# Antibody variants against a GW domain of Staphylococcus epidermidis autolysin

The starting design was an antibody Fv modelled against a GW domain of the bifunctional autolysin of Staphylococcus epidermidis.

Target: KQTQSIGKYSVKPTNNGLYSIAWGTKNQQLLAPNTLANQAFNASKAVYVGKDLYLYGTVNNRTGWIAAKDLIQNST

Starting design: VH: EVQLVESGGGLVQPGGSLRLSCAASGFTYILTESNWVRQAPGKGLEWVGQIRNLALSTTTHYAESVKGRFTISRDDSKNSLYLQMNSLKTEDTAVYYCARSSIVIPDDYYWGQGTTVTVSS VL: DIVMTQTPLSLSVTPGQPASISCKSSQSLLSLLGINYFNWVLQKPGQSPQRLIYEASNRDSGVPDRFSGSGSGTDFTLKISRVEAEDVGVYYCMQDGLGLTFGQGTKLEIK

The two are predicted to dock like this:
């Protein structure tokens, strides 16, 4: 089953990091915030945790969850 | 530029039905939240309901006053949002606005110009 | 059920003077990510609503910097540093975390 892209985004310099679960704690962090700044994030699914939206996708050859608030859409 | 245009308003008797449309141009986001908001004559803004497109799923939520009577849907091929209103009551008389935004991109919240629904005997 | 309560409901201001509108939410609008799902919306006479402030303190594009929002959780404030004639209209606070809920509105007039 093919995973569909639901958007391409850029990660904000000030972000919370990439996590193995949508509401991850420090021990579930896959990539630290400083490694993600301005990197391309290719989203494949989205979920709400409470009021907050999280996207699942790939950045820097890692796949995981990032808060939607940490993303911006590139102008292309 | 993004434009939203509502249509389908009119005069209808209590118990009747009406379908409103909100046609969008320039609104091309995949992950979206869309709301219907109404304003009775001389009154404030009142939320009617919302539809969220999460790409692999769609959710709807409604104000208690319209649950079971109103249904929100969308047609992506026409870039349009719909409000099906059944079992209309005099208190549903209002100008109906659609309001739409991207869920991910934080920026502009787009409103249409409104369409008027009058429910009267 | 979230209730949004605005004060005052009517405000008459001399041009060039400041204005302040308060809004209180019956429930906290602050999420676990630290986002306040709180907005200010203006409806000018004869026009559709337009959003001025999102996430409590961020101005939308094109909104003059004399408008500022502040607050967190349950208590929020909109300030206009110098009111101009074009600012007349009805100001609504709005939560957008669980559906939408509007305050009663504050009508701003020039005296």
């Amino acid at each position: 089953k093919q995973t569909q892209s639901i958007g391409k985004y850029s990660v904000k310099p000030t972000n919370n990091g990439l996590y193995s679960i949508a509401w991850g704690t420090k021990n579930q962090q896959l990539l630290a915030p400083n490694t993600l700044a301005n990197q391309a994030f290719n989203a494949s699914k989205a979920v709400y945790v409470g009021k907050d939206l999280y996207l699942y996708g790939t950045v820097n050859n890692r796949t995981g969850w990032i808060a939607a608030k940490d993303l911006i859409q590139n102008s292309t | 530029e993004v434009q939203l245009v509502e249509s389908g308003g009119g005069l209808v008797q209590p118990g009747g039905s009406l379908r409103l449309s909100c046609a969008a141009s320039g609104f091309t986001y995949i992950l979206t939240e869309s709301n219907w908001v109404r304003q009775a004559p001389g009154k404030g803004l009142e939320w009617v309901g919302q539809i969220r497109n999460l790409a692999l799923s769609t959710t709807t939520h409604y104000a208690e006053s319209v649950k079971g009577r109103f249904t929100i849907s969308r047609d992506d091929s026409k870039n349009s949002l719909y409000l099906q209103m059944n079992s209309l009551k005099t208190e549903d008389t209002a100008v109906y606005y659609c309001a739409r935004s991207s869920i991910v991109i934080p920026d502009d919240y787009y409103w249409g110009q409104g369409t008027t629904v009058t429910v009267s005997s | 059920d979230i209730v949004m309560t605005q004060t005052p409901l009517s405000l008459s201001v001399t041009p060039g003077q400041p204005a302040s509108i308060s809004c209180k939410s019956s429930q906290s609008l602050l999420s676990l990510l630290g986002i306040n799902y709180f907005n200010w919306v203006l409806q000018k006479p004869g026009q559709s609503p337009q959003r001025l402030i999102y996430e409590a303190s961020n101005r939308d594009s094109g909104v003059p910097d004399r408008f500022s929002g502040s607050g967190s959780g349950t208590d929020f404030t909109l300030k206009i540093s110098r009111v101009e004639a074009e600012d007349v209209g009805v100001y609504y606070c709005m939560q957008d975390g669980l559906g939408l809920t509007f305050g009663q509105g504050t009508k701003l007039e020039i005296k």

Numbering is sequential along each chain, with H: and L: marking the heavy and light chains and target residues left unprefixed. All structures and binding effects were computed rather than measured.

The heavy chain covered strand residues I6, Y9, Y48, L53 and L55, and its CDR-H3 reached loop residues L71 and Q73. CDR-L1 hydrogen-bonded to K51 and D52 and rested against W23, Y54, A67 and K69. Each step was made on the best design so far, called the reference.

## 1. H:I105→N

H:I105, in CDR-H3, lay against Q73. Carrying asparagine, the binder formed a stronger predicted interaction than the start and became the reference. H:N105 touched I72 and Q73 and hydrogen-bonded to the Q73 backbone, while H:V104 gained I72. An amide probably suited the exposed loop backbone better than a hydrocarbon.

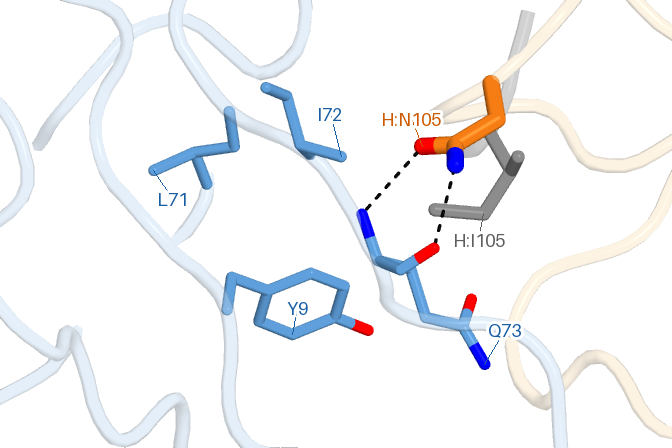
H:I105→N near Y9, L71, I72 and Q73, with the old side chain gray, the new one orange and target residues blue. Throughout, dashed lines are the polar contacts of just the one model drawn; the text counts only contacts that most of the models share.

## 2. H:N105→Q

H:N105 contacted I72 and Q73. Glutamine yielded predicted binding equivalent to the reference and was not kept. Those contacts and the backbone hydrogen bond survived, suggesting room for either amide.

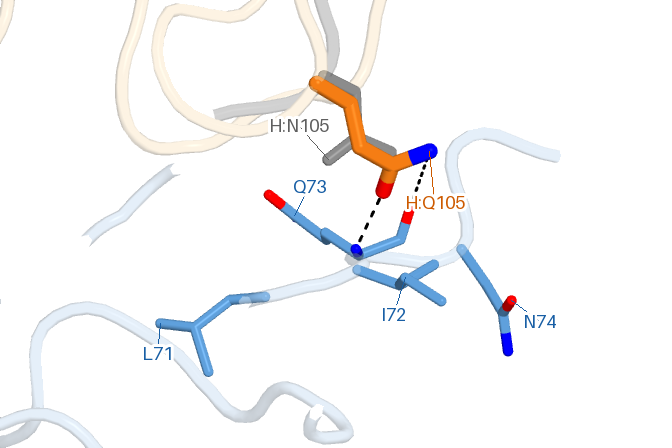
H:N105→Q near L71, I72, Q73 and N74.

## 3. H:V104→Y

H:V104, in CDR-H3, nestled among Y9, L71 and I72. Once tyrosine was introduced, the modelled interaction weakened, so valine stayed. Tyrosine kept Y9 but traded L71 and I72 for A68 and Q73, hydrogen-bonding to the latter while H:N105 lost its hold there. The ring was probably too bulky for valine's niche.

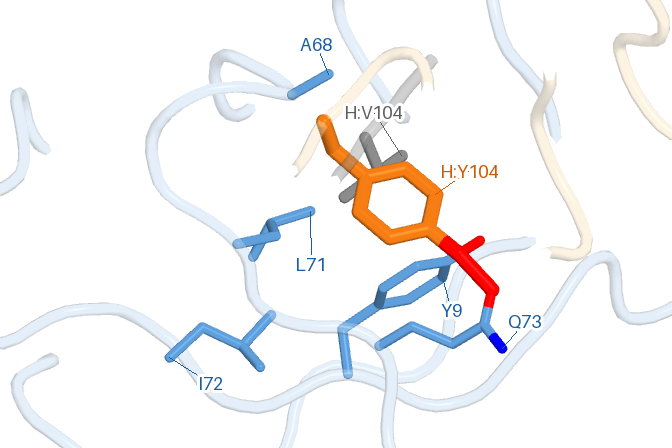
H:V104→Y near Y9, A68, L71, I72 and Q73.

## 4. H:D107→E

H:D107, in CDR-H3, had no lasting target contact. With glutamate, predicted binding was slightly stronger, and this variant became the reference. Glutamate also stayed off the target. Elsewhere, the H:T28 backbone bonded to Q73 and H:L54 reached L53, while packing of H:I30 against I6 and H:N105 against Q73 lapsed. These shifts did not clearly explain the gain.

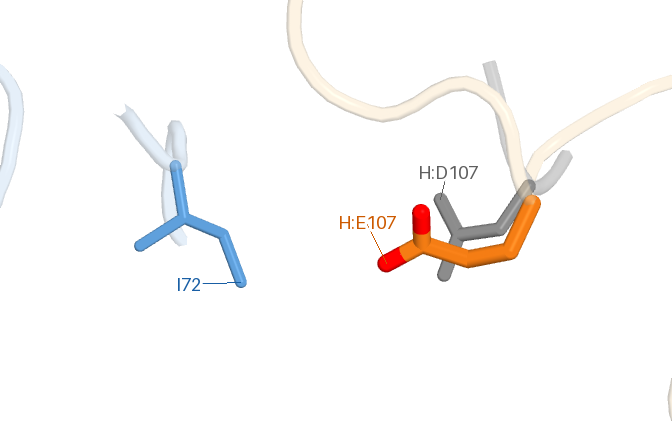
H:D107→E near I72.

## 5. L:L32→P

L:L32, in CDR-L1, leaned on W23. Proline yielded a binder computed to equal the reference, which stood. It also touched W23, so either nonpolar side chain apparently served.

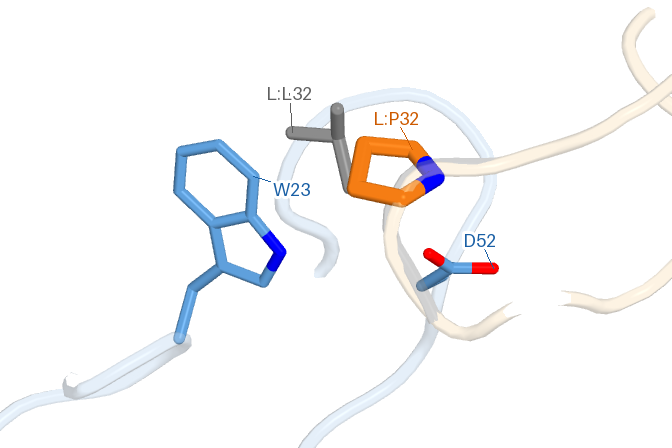
L:L32→P near W23 and D52.

## 6. H:R52→F

H:R52, in CDR-H2, lay against Y48 and hydrogen-bonded to it. With phenylalanine in place, the predicted interaction weakened, and arginine was retained. The ring lost the hydrogen bond and only grazed Y48, perhaps because it was too rigid to settle there.

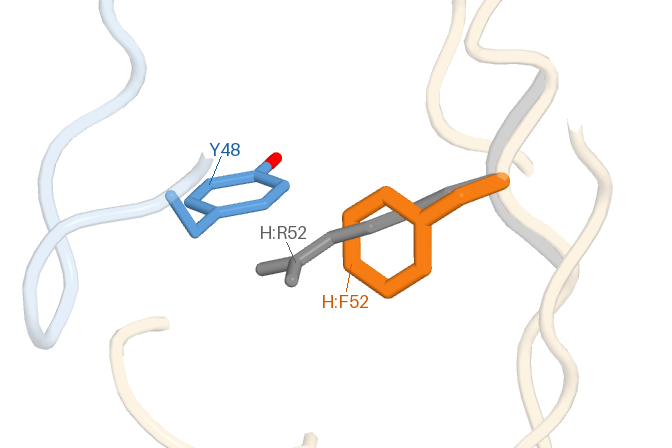
H:R52→F near Y48.

## 7. H:L31→I/H:P106→R/L:L32→P/L:L98→D

H:L31, in CDR-H1, touched L55, and L:L32 touched W23. Neither H:P106 in CDR-H3 nor L:L98 in CDR-L3 engaged the target consistently. Carrying all four mutations, the binder formed a stronger predicted interaction and became the reference.

H:I31 kept L55, L:P32 merely brushed D52, and the new charged residues made no lasting contact. H:I30 regained I6 and H:N105 its packing against Q73, while H:L54 left L53. No single mutation could be credited, though proline alone had been neutral.

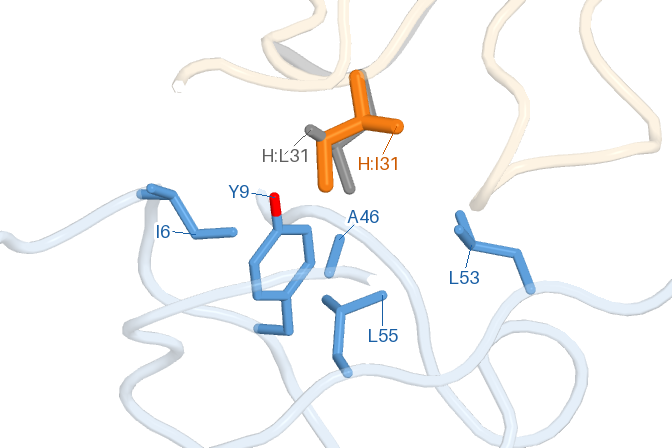
H:L31→I near I6, Y9, A46, L53 and L55.

## 8. H:T28→S

H:T28, in CDR-H1, hydrogen-bonded to Q73 through its backbone. Serine yielded equivalent predicted binding and was not adopted. The bond persisted, suggesting that threonine's methyl group mattered little.

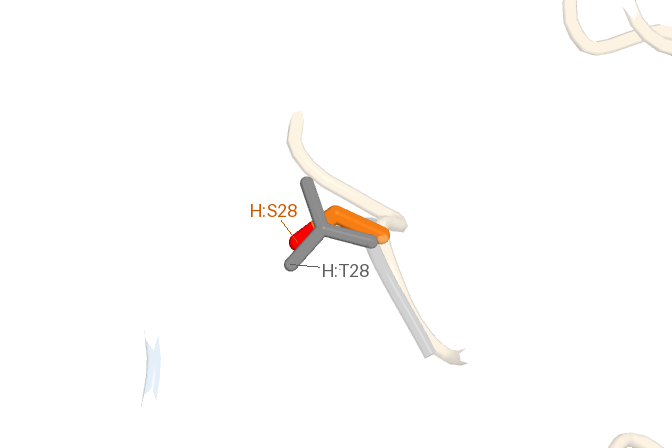
H:T28→S, with no target residue close enough to draw.

## 9. H:I31→V

H:I31 rested on L55. Once valine was introduced, the computed interaction weakened, so isoleucine stayed. Valine touched I6 instead, and the H:T28 and H:I30 backbones lost their bonds to Q73. The shorter side chain probably reached too little of the hydrophobic strand surface, even though H:V104 picked up L55.

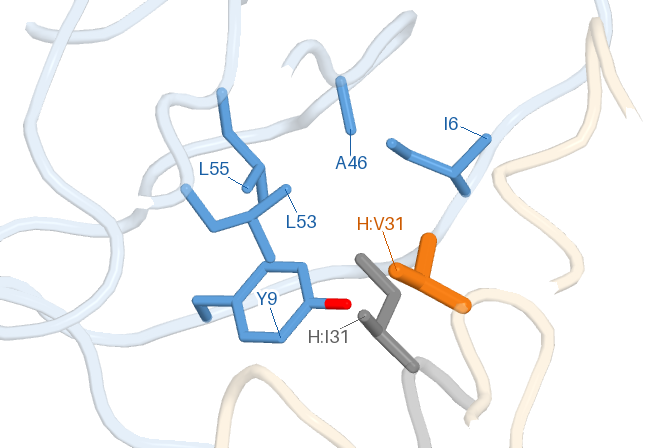
H:I31→V near I6, Y9, A46, L53 and L55.

## 10. H:I31→F

The same isoleucine against L55 was changed to phenylalanine. The predicted interaction matched that of the reference, which was retained. The ring spread over I6, A46, L53 and L55, while H:R52 lost Y48. The patch apparently accepted extra bulk without rewarding it.

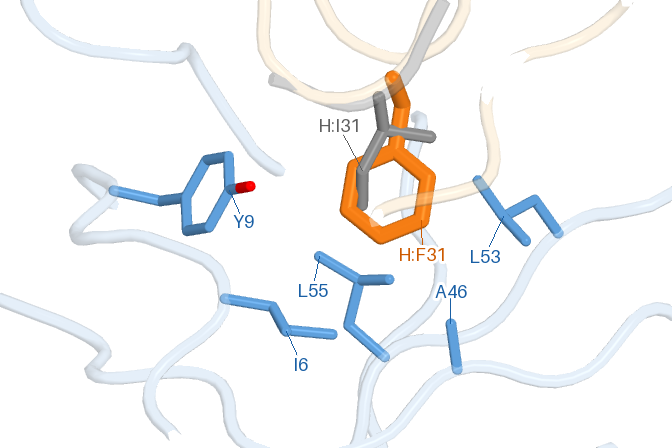
H:I31→F near I6, Y9, A46, L53 and L55.

## 11. H:R52→I/H:A55→G/H:I103→A/H:N105→Q

In CDR-H2, H:R52 touched Y48 and H:A55 touched I6. In CDR-H3, H:I103 covered Y48 and L53, and H:N105 held I72 and Q73. Together the mutations yielded a binder predicted to equal the reference, and none was kept.

H:I52 and H:Q105 preserved their predecessors' contacts, whereas H:G55 and H:A103 only skimmed the target. The CDR-H1 backbone bonds to Q73 also disappeared. New packing, including H:I31 against I6 and H:L54 against A46, may have compensated, but individual effects could not be separated.

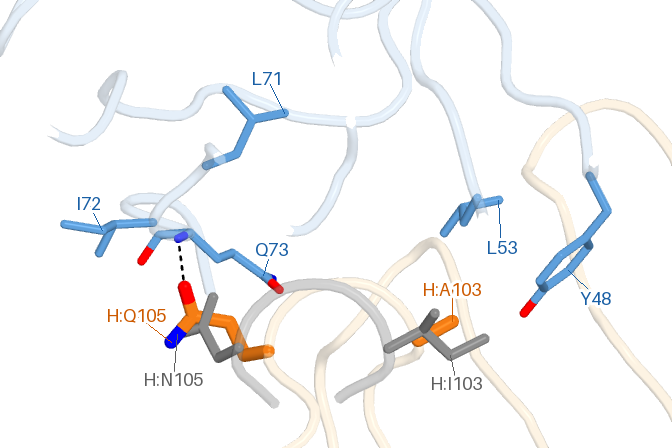
H:I103→A/H:N105→Q near Y48, L53, L71, I72 and Q73.

## 12. H:N105→Q

H:N105, still against I72 and Q73, was mutated alone in the current reference. With glutamine introduced, the predicted interaction persisted essentially unaltered, and asparagine stayed. Packing and the bond to the Q73 backbone remained, again suggesting that the amide mattered more than its reach.

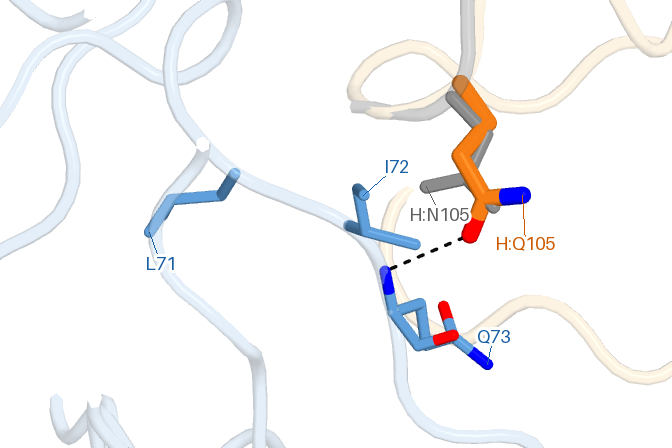
H:N105→Q near L71, I72 and Q73.

## 13. L:G97→Q

L:G97, in CDR-L3, made only glancing contact with K51. Carrying glutamine, the binder matched the reference in predicted strength and did not replace it. Glutamine remained peripheral, and H:I31 shifted from L55 to L53. K51 gained a salt bridge with H:E33 but also lay near the positive H:R52, effects that may have cancelled.

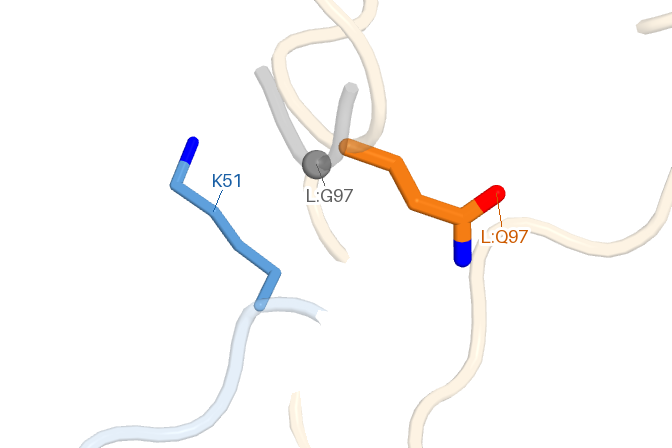
L:G97→Q near K51.

## 14. H:L54→R

H:L54, in CDR-H2, sat against Y48. Arginine yielded a slightly looser predicted binder and was set aside. It left Y48 and scarcely reached Q4, while H:R106 came near the like-charged K12. Lost nonpolar packing or that repulsion could explain the small cost.

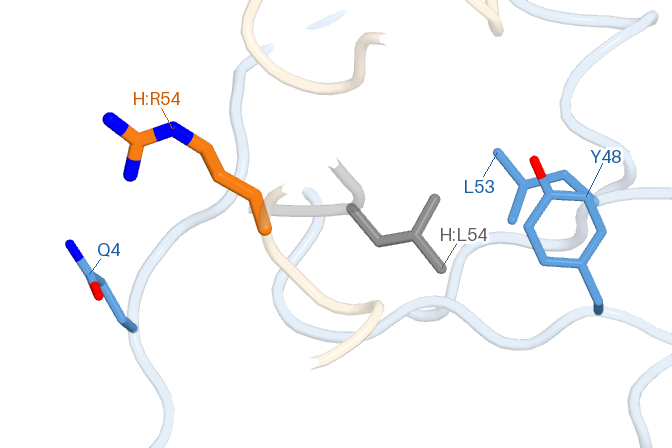
H:L54→R near Q4, Y48 and L53.

## 15. H:I30→S

H:I30, in CDR-H1, touched I6 and Q73, bonding to the latter through its backbone. Once serine was introduced, the modelled interaction weakened slightly, and the reference stood. Serine hydrogen-bonded to Y9 and the I6 backbone, which apparently did not quite repay the lost packing and hold on Q73.

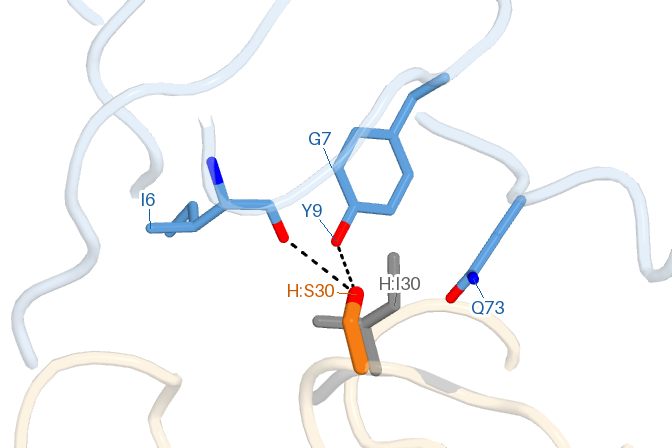
H:I30→S near I6, G7, Y9 and Q73.

## The best design and what the target wants

The step 7 variant ranked best, carrying H:L31→I/H:I105→N/H:P106→R/H:D107→E/L:L32→P/L:L98→D. Its predicted binding was far better than the start's, with moderate confidence in the modelled interface.

Final design: VH: EVQLVESGGGLVQPGGSLRLSCAASGFTYIITESNWVRQAPGKGLEWVGQIRNLALSTTTHYAESVKGRFTISRDDSKNSLYLQMNSLKTEDTAVYYCARSSIVNREDYYWGQGTTVTVSS VL: DIVMTQTPLSLSVTPGQPASISCKSSQSLLSPLGINYFNWVLQKPGQSPQRLIYEASNRDSGVPDRFSGSGSGTDFTLKISRVEAEDVGVYYCMQDGDGLTFGQGTKLEIK

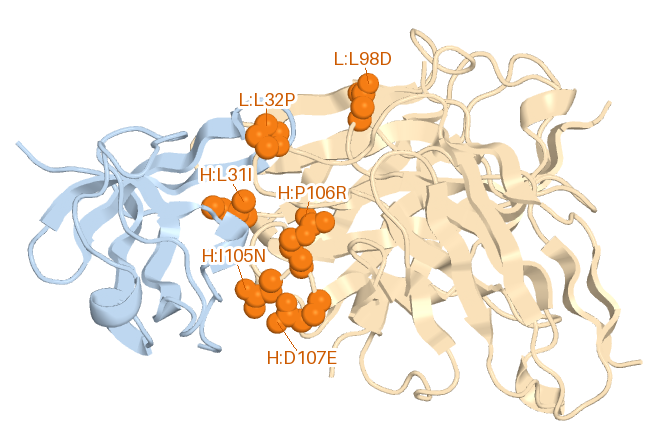
The final complex, with the target pale blue, the binder pale orange and side chains that differ from the start as orange spheres.

The predictions favored an amide at H:105, either asparagine or glutamine, to meet the Q73 backbone. Across the strands they favored nonpolar side chains: compact valine at H:104, something larger than valine at H:31 and, more mildly, isoleucine at H:30 and leucine at H:54. Beside Y48, arginine was preferred to phenylalanine at H:52. L:S31, L:L33 and L:Y37 supplied hydrogen bonds around K51 and D52, though they were never varied.

The predictions argued against tyrosine at H:104, valine at H:31 and phenylalanine at H:52, and less strongly against serine at H:30 and arginine at H:54. Additional contacts alone did not ensure tighter predicted binding.